A protein surface that mixes exposed hydrocarbon with charged groups poses two problems at once. A binder has to cover the nonpolar side chains closely enough to displace water, and it has to do so without stranding the neighbouring charges and backbone groups. The site considered here, on a bacterial response regulator, is such a surface, formed by a helix, the adjacent strands and their connecting loops. The binder is a minibinder of 83 residues. All structures and binding effects described here are computed rather than measured.

The target sequence is: MKARLLLIDDEEQFVEALSERLSMRDYDVTTSLTGEDAIEKITNYNFDVVILDVRLPGIEGPEILREIKSVKPLIEVIMLTGQGTVEMAIEGMKLGAFDFLMKPCETEDLTAKIDKAHDRKAEQEDRIRTAKISHSTSSPRSVLNDI

The starting design is: GPPPSFEQVEEALDSFLEKAKEMSKEQRPKLFEFFASYYGVPLEFLPEDLVSAVKSGAEIEELEEAIEEAKEEYREAREEEAQ

The two are predicted to dock like this:
Amino acid sequence: MKARLLLIDDEEQFVEALSERLSMRDYDVTTSLTGEDAIEKITNYNFDVVILDVRLPGIEGPEILREIKSVKPLIEVIMLTGQGTVEMAIEGMKLGAFDFLMKPCETEDLTAKIDKAHDRKAEQEDRIRTAKISHSTSSPRSVLNDI
Amino acid sequence: GPPPSFEQVEEALDSFLEKAKEMSKEQRPKLFEFFASYYGVPLEFLPEDLVSAVKSGAEIEELEEAIEEAKEEYREAREEEAQ
Repeated sequence: MKARLLLIDDEEQFVEALSERLSMRDYDVTTSLTGEDAIEKITNYNFDVVILDVRLPGIEGPEILREIKSVKPLIEVIMLTGQGTVEMAIEGMKLGAFDFLMKPCETEDLTAKIDKAHDRKAEQEDRIRTAKISHSTSSPRSVLNDI
Repeated sequence: GPPPSFEQVEEALDSFLEKAKEMSKEQRPKLFEFFASYYGVPLEFLPEDLVSAVKSGAEIEELEEAIEEAKEEYREAREEEAQ
């Protein structure tokens, strides 16, 4: 199954073009032009990977990343960065972004990172599921037998 | 395209090292890729030992030494090509 994507960028023409390219590659793409709209969507809908512009008017990319991780810790975030945003990209790395990509970028470079991010999310979900199963199947009889 | 200049390699590696001191070992590989890309240095032009040290979580002191060696090796290779 292809990843469910949220693309967050305030440049409408860029968002429309990139969304079209990703949809042609069978990704499930939702878009937001603002951080507030994006957080509302993340709260109400399920996404696997968020593609987040580092520089947005109002709430900046690193702050949006912080909110995403607070609400949905397993969502993987790829940040798009340009010239003059190095410090915000570093802040995003410290906050747990999966990866970064310089604008302008090739769509194939972005999809490669999306697929790796989706794989990591699925792997982390499996670890959580396995840990819960292991915890639930523990029994006092098993412990007593080992004494 | 053409190989990166020594100046590009030097700036990418020095910038990486400066910021790596503020980052966890797990974050450093992506920081490394970021600065390499930002300064136009494909990873194939960097020594495998350095790339591996970053990915394996080498300590800052080891990275400093590996970076200085990588810069010297690249400088020498560029000088040999100029002859």

In the starting model, binder Phe34, Phe35 and Tyr38, on the second helix, share a largely nonpolar patch made of target Thr81, Val86, Ala89, Ile90, Met93 and Met102. From the binder's first helix, Lys19 and Glu22 form salt bridges with target Glu87 and Lys94, respectively. Each variant is made from and compared with the baseline, the best design up to that point, which is initially the starting design.

With Met23Leu/Gln27Glu, the binder is predicted to hold the target far less firmly. In the baseline, binder Met23 lies in a loop against target Met93 and Lys94, while Gln27 hydrogen bonds to the Met93 backbone. Leucine is shorter and branched, and glutamate lacks glutamine's amide donor, so either could disturb this region. The variant cannot be placed reliably on the target, and neither change is kept.

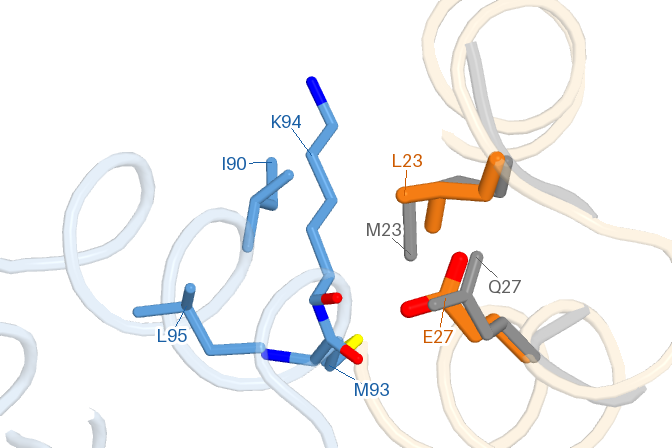
Met23Leu/Gln27Glu is overlaid on the baseline pose near target Met93 and Lys94, with old side chains in gray, new ones in orange and target residues in blue. Throughout, dashed lines are the polar contacts of just the one model drawn; the text counts only contacts that most of the models share.

With Lys19Met/Tyr38Leu, the predicted affinity for the target falls. Binder Lys19 pairs with target Glu87 and touches Ile90, and binder Tyr38 covers target Val86 and Met102. The variant gives up both a charge and an aromatic ring, and their costs cannot be separated. No dependable model of its complex emerges, and the baseline stands.

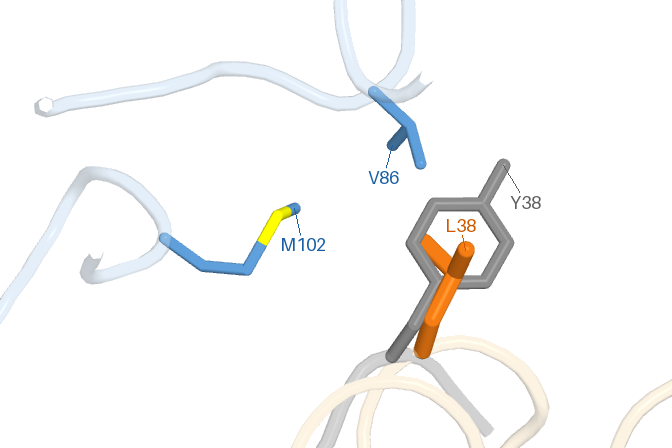
Tyr38Leu is shown beside target Val86 and Met102.

Lys19Ile/Lys30Glu counts as a loss for predicted binding and is set aside. Isoleucine cannot keep the salt bridge to target Glu87. Binder Lys30 lies along target Phe98 and Asp99 and hydrogen bonds to the Phe98 backbone, so a glutamate here would bring one acid close to another. Repulsion is plausible, although the variant's own contacts are uncertain.

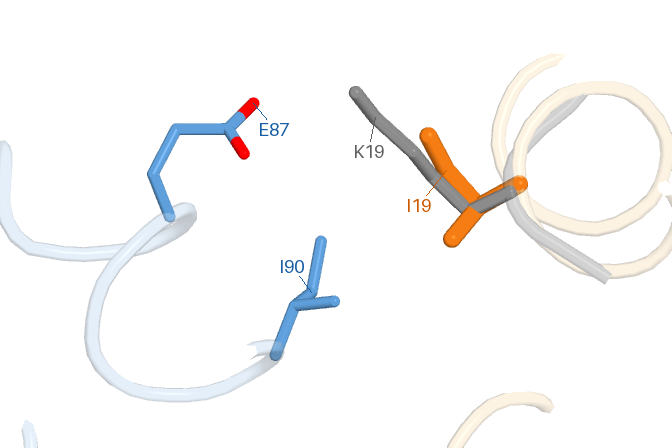
Lys19Ile is overlaid on the baseline pose beside target Glu87 and Ile90.

The Phe34Tyr variant is predicted to bind about as well as the baseline. The ring keeps its contacts with target Thr81, Val86, Ala89 and Met93 and adds Met102. Nearby, binder Lys30 exchanges packing against target Phe98 for a salt bridge with Asp99, and binder Glu33 is no longer close to that aspartate. The site appears to accept the hydroxyl without net benefit, so phenylalanine stays.

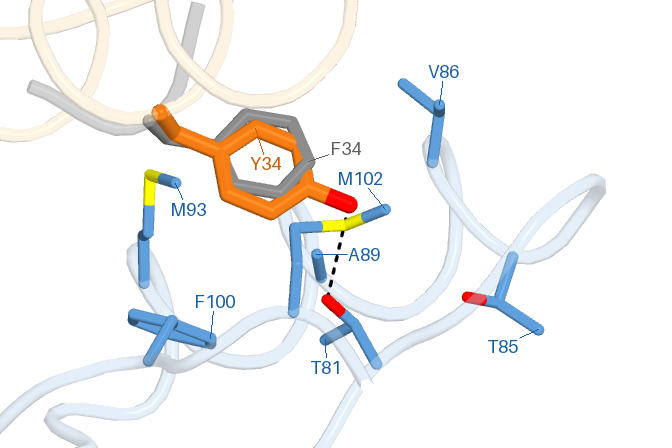
Phe34Tyr is shown among target Thr81, Val86, Ala89, Met93 and Met102.

For Gln27Trp, the computed affinity marks a decline from the baseline. The binder's slender, flexible glutamine reaches the backbone of target Met93, and a rigid indole may be hard to accommodate in its place. No reliable pose is available to confirm this, and the change is dropped.

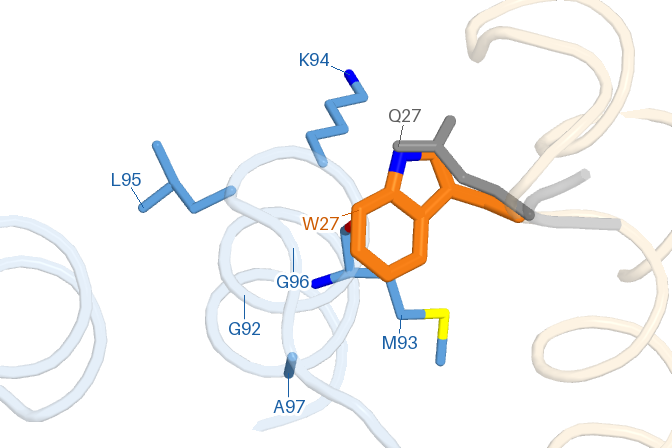
Gln27Trp is overlaid on the baseline pose beside the target segment from Gly92 to Ala97.

With Glu22Asp/Lys30His, the binder is expected to hold the target about as firmly as before. The shorter Asp22 loses the salt bridge and only grazes target Lys94, while His30 rests against target Met93 and Asp99 and hydrogen bonds to the latter. Binder Gln27 gains packing against target Met93, but Leu31 and Phe34 lose theirs, and Phe34 also leaves target Ala89. These gains and losses may cancel, and the pair is not adopted.

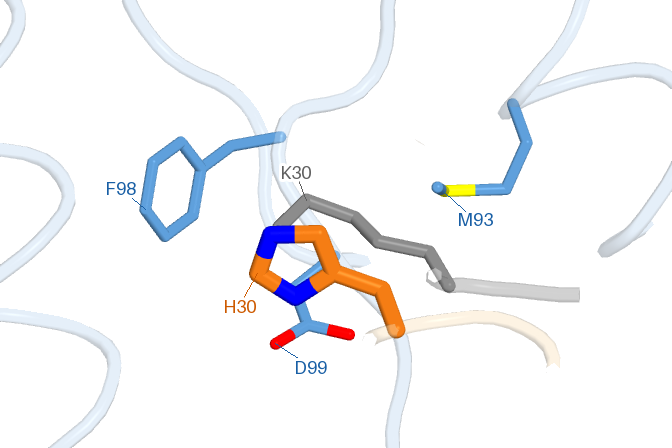
Lys30His is shown with target Met93, Phe98 and Asp99.

With Met23Leu/Phe34Arg, the modelled affinity falls steeply, and the variant is discarded. Binder Phe34 occupies the middle of the nonpolar patch, where burying a guanidinium group would probably be costly. However, the loop contact with target Met93 and Lys94 is altered too, and the new arrangement is unresolved, so arginine cannot take sole blame.

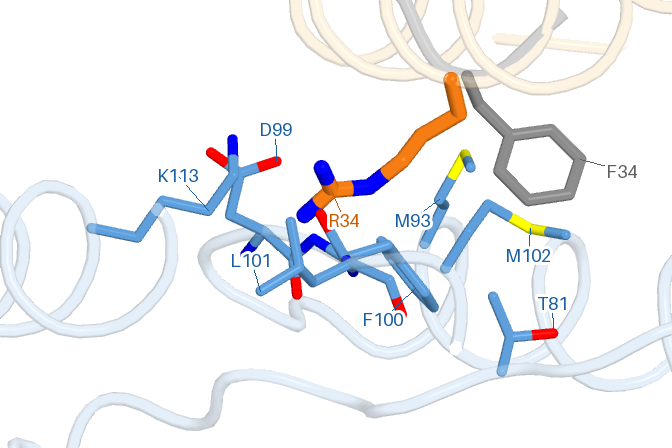
Phe34Arg is overlaid on the baseline pose near target Thr81, Met93, Phe100 and Met102.

Phe34Ile is a setback for predicted binding and is not retained. Isoleucine preserves the hydrophobic character of this binder position, yet yields no convincing complex. Since tyrosine is tolerated, shape is the likely explanation: a flat ring can span target Thr81, Val86, Ala89 and Met93, whereas a short, branched chain may not.

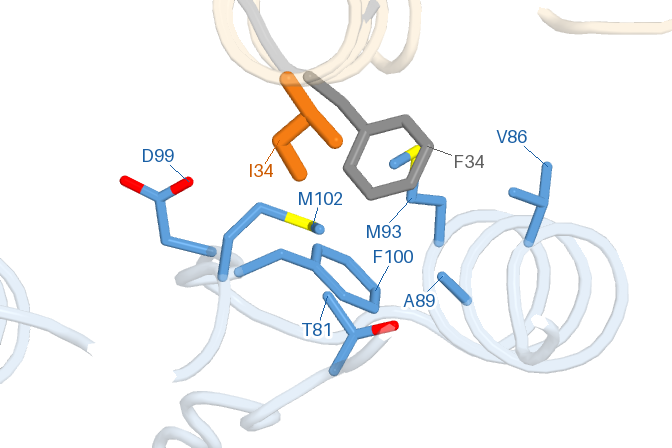
Phe34Ile is overlaid on the baseline pose among target Thr81, Val86, Ala89 and Met93.

The Lys30Tyr/Tyr38Met variant is predicted to bind worse, leaving the baseline in place. It sets a bulky ring where the binder's lysine runs along target Phe98 and Asp99, and a flexible chain where its tyrosine covers target Val86 and Met102. Either could spoil the fit, and the model is too uncertain to say which.

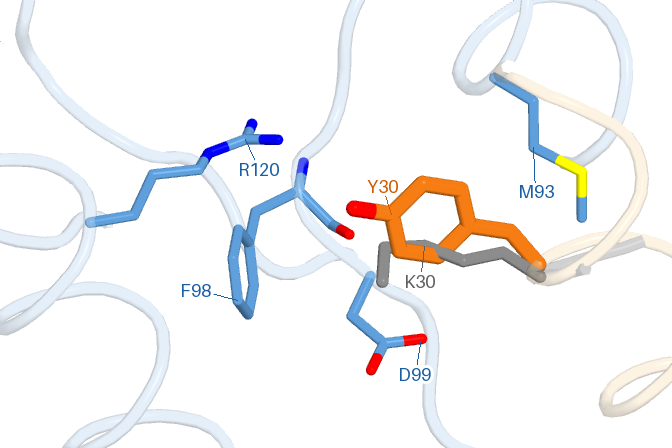
Lys30Tyr is overlaid on the baseline pose near target Met93, Phe98, Asp99 and Arg120.

For Lys30Ser, the computed affinity drops below the baseline, and the change is rejected. Serine removes both the charge and most of the hydrocarbon that binder Lys30 lays against target Phe98 and Asp99. Its contacts cannot be assigned with confidence, but it may simply be too short to reach this part of the target.

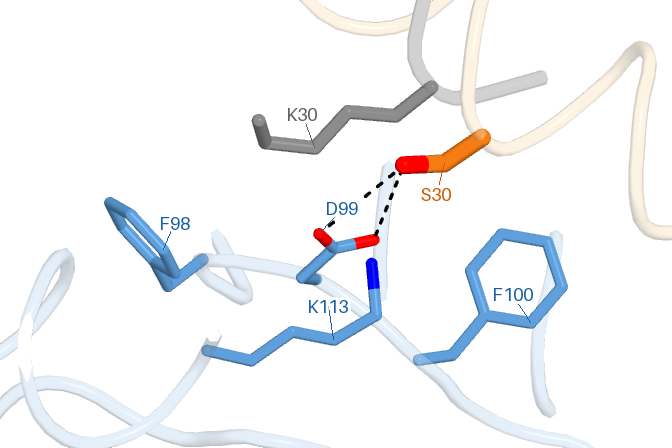
Lys30Ser is shown with target Phe98, Asp99, Phe100 and Lys113.

With Phe35Met, the binder is predicted to hold the target about as firmly. Binder Phe35 touches target Val86 and Ile90, whereas methionine makes no persistent contact with the target. The contacts do not explain why this costs so little, though the ring may contribute less than its position suggests. The baseline keeps Phe35.

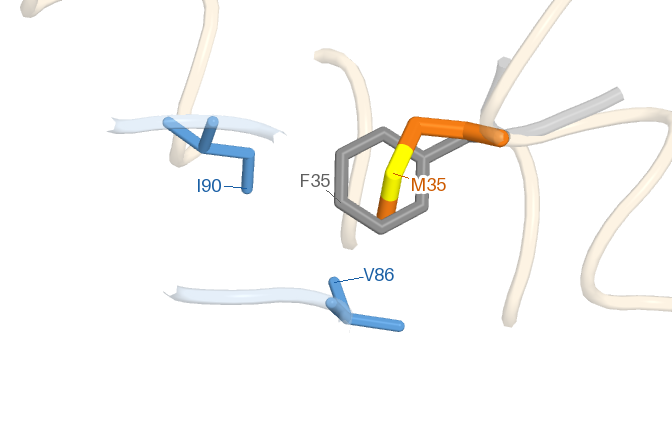
Phe35Met is shown beside target Val86 and Ile90.

With Lys19Tyr/Met23Phe, the predicted affinity rises sharply. Binder Tyr19 gives up the salt bridge to target Glu87 and lies against Val86 as well as Ile90. Binder Phe23 keeps the loop's contacts with target Met93 and Lys94 and also reaches Ile90. Elsewhere on the binder, Glu22 gains packing against target Lys94, Lys30 forms a salt bridge with target Asp99, and Tyr38 hydrogen bonds to the backbone of target Gly84. Binder Gln27 loses its hydrogen bond, and Phe34 its contact with target Val86.

The two rings probably cover the nonpolar face of the target helix more completely than the flexible chains they replace, although neither can be credited separately. Both changes are carried forward as the new baseline.

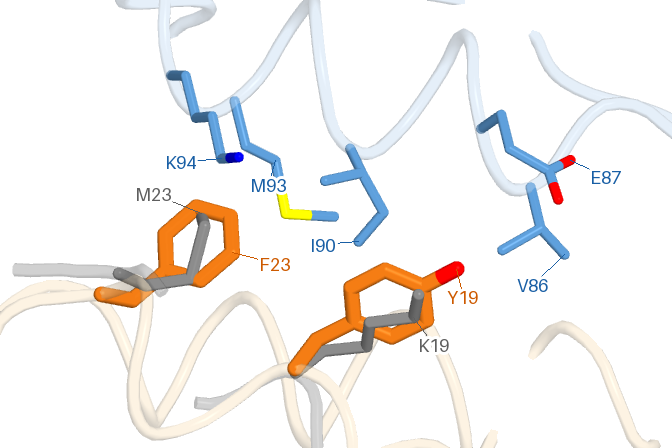
Lys19Tyr/Met23Phe is shown along target Val86, Glu87, Ile90, Met93 and Lys94.

Phe34Glu/Tyr38Ala amounts to a heavy loss for predicted binding and is discarded. Binder Phe34 now contacts target Thr81, Ala89, Met93 and Phe100, while binder Tyr38 covers target Val86 and Met102 and bonds to the Gly84 backbone. The variant has no well-defined pose, plausibly because it removes both rings and offers a carboxylate to a nonpolar surface.

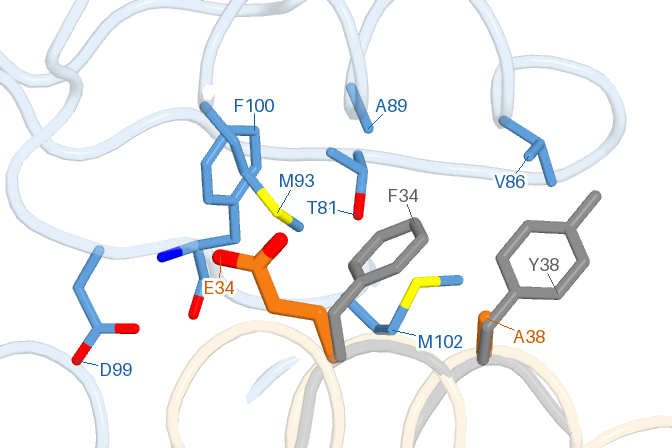
Phe34Glu/Tyr38Ala is overlaid on the baseline pose near target Thr81, Val86, Met93, Phe100 and Met102.

The Phe23Tyr/Phe34Asp variant is expected to bind far worse, and neither change is kept. It adds a hydroxyl to the binder ring beside target Ile90, Met93 and Lys94, and replaces the central ring with a short acid. Aspartate is the likelier cause, given the cost of stripping water from a carboxylate, but the changes are not separated and no trustworthy complex is obtained.

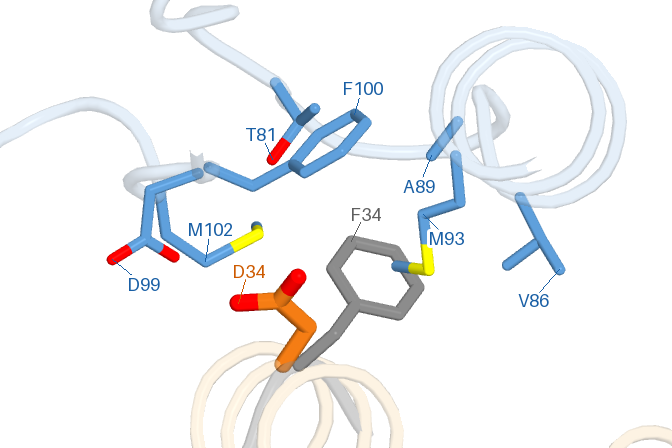
Phe34Asp is overlaid on the baseline pose among target Thr81, Ala89, Met93 and Phe100.

For Leu31Phe, the computed affinity shows a large decline from the baseline, so leucine stays. Binder Leu31 touches only target Met93, which is also contacted by binder Phe23 and Phe34. A further ring may crowd this junction or disturb the binder's own packing, although the variant's geometry remains undetermined.

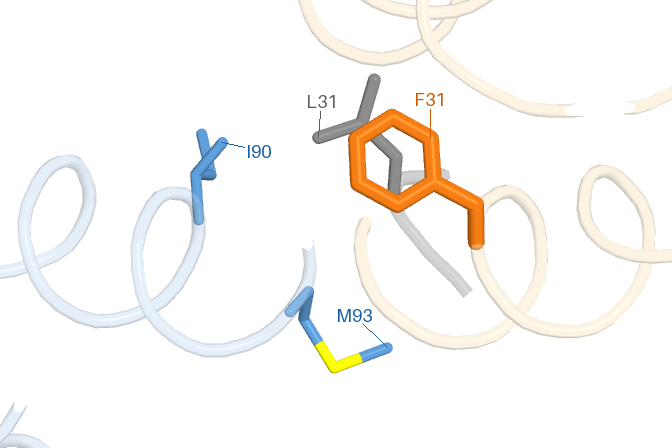
Leu31Phe is shown beside target Ile90 and Met93.

With Tyr38Arg, the binder is predicted to hold the target much less firmly, and the change is dropped. The binder's tyrosine combines packing against target Val86 and Met102 with a hydrogen bond to the Gly84 backbone. Arginine can also donate hydrogen bonds, but its charged, flexible chain is probably a poor substitute for the ring. It finds no settled placement in the model.

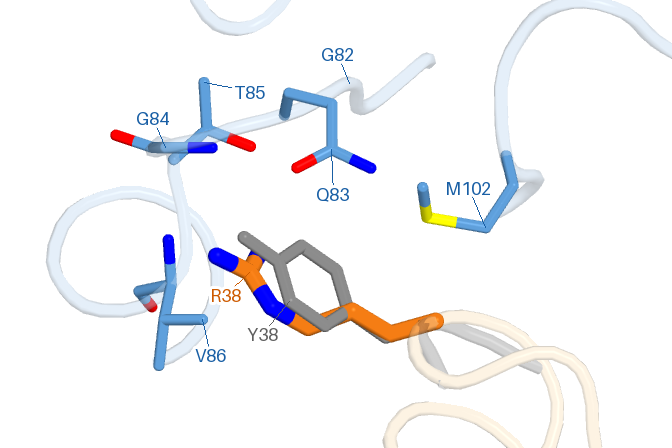
Tyr38Arg is overlaid on the baseline pose near target Gln83, Gly84, Val86 and Met102.

With Lys30Leu, the predicted affinity rises. Binder Leu30 forfeits the salt bridge with target Asp99 but still rests against that residue, and it adds contacts with target Met93 and Phe100. Binder Gln27 also recovers its hydrogen bond to the Met93 backbone. Taken with the loss for serine on the earlier baseline, this suggests that well-fitted nonpolar bulk matters more here than positive charge. The change is carried forward.

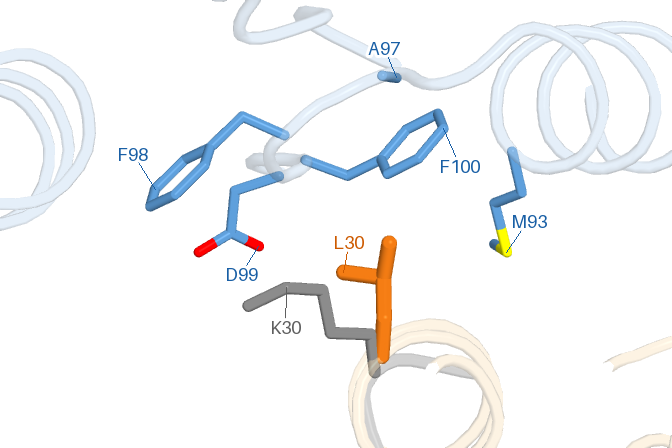
Lys30Leu is shown with target Met93, Phe98, Asp99 and Phe100.

The best design overall is therefore Lys19Tyr/Met23Phe/Lys30Leu, which has a confidently modelled interface and is predicted to bind far better than the starting design.

Its sequence is: GPPPSFEQVEEALDSFLEYAKEFSKEQRPLLFEFFASYYGVPLEFLPEDLVSAVKSGAEIEELEEAIEEAKEEYREAREEEAQ

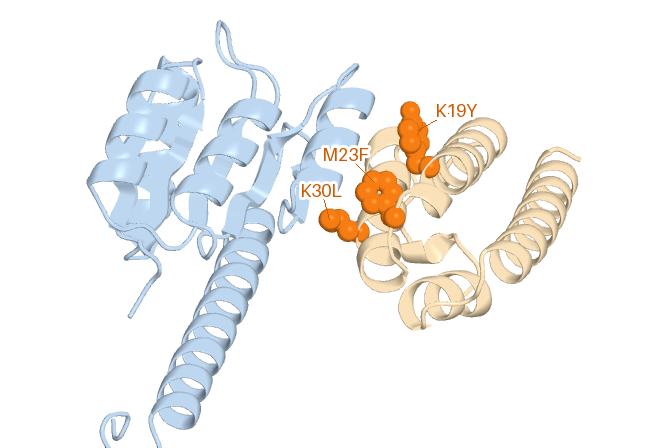
The final complex is shown with the target in pale blue, the binder in pale orange and the side chains that differ from the start as orange spheres.

Against this target, the predictions favor broad nonpolar coverage of Val86, Ile90 and Met93, extending to Phe100 and Met102. On the binder, this means aromatic rings at positions 19 and 23, supported as a pair, and a medium-sized aliphatic side chain such as leucine at 30, even at the expense of two salt bridges. Position 34 is best served by phenylalanine or tyrosine, and position 38 by tyrosine, which supplies both packing and a backbone hydrogen bond. Leucine at 31 and glutamine at 27 complete the fit around target Met93. Binder positions 22 and 35 appear more forgiving, on the evidence of one variant each, while binder Glu33 remains near the like charge of target Asp99 at an untested cost.

The predictions disfavor a very short side chain at binder position 30, a large ring at 27 or 31, and loss of the ring at 34 or 38. Every variant with a charge at either of those last two positions is predicted to bind far worse, though only Tyr38Arg tests this alone. Added hydrophobic surface is favored where its shape lets it lie against the target's exposed nonpolar side chains.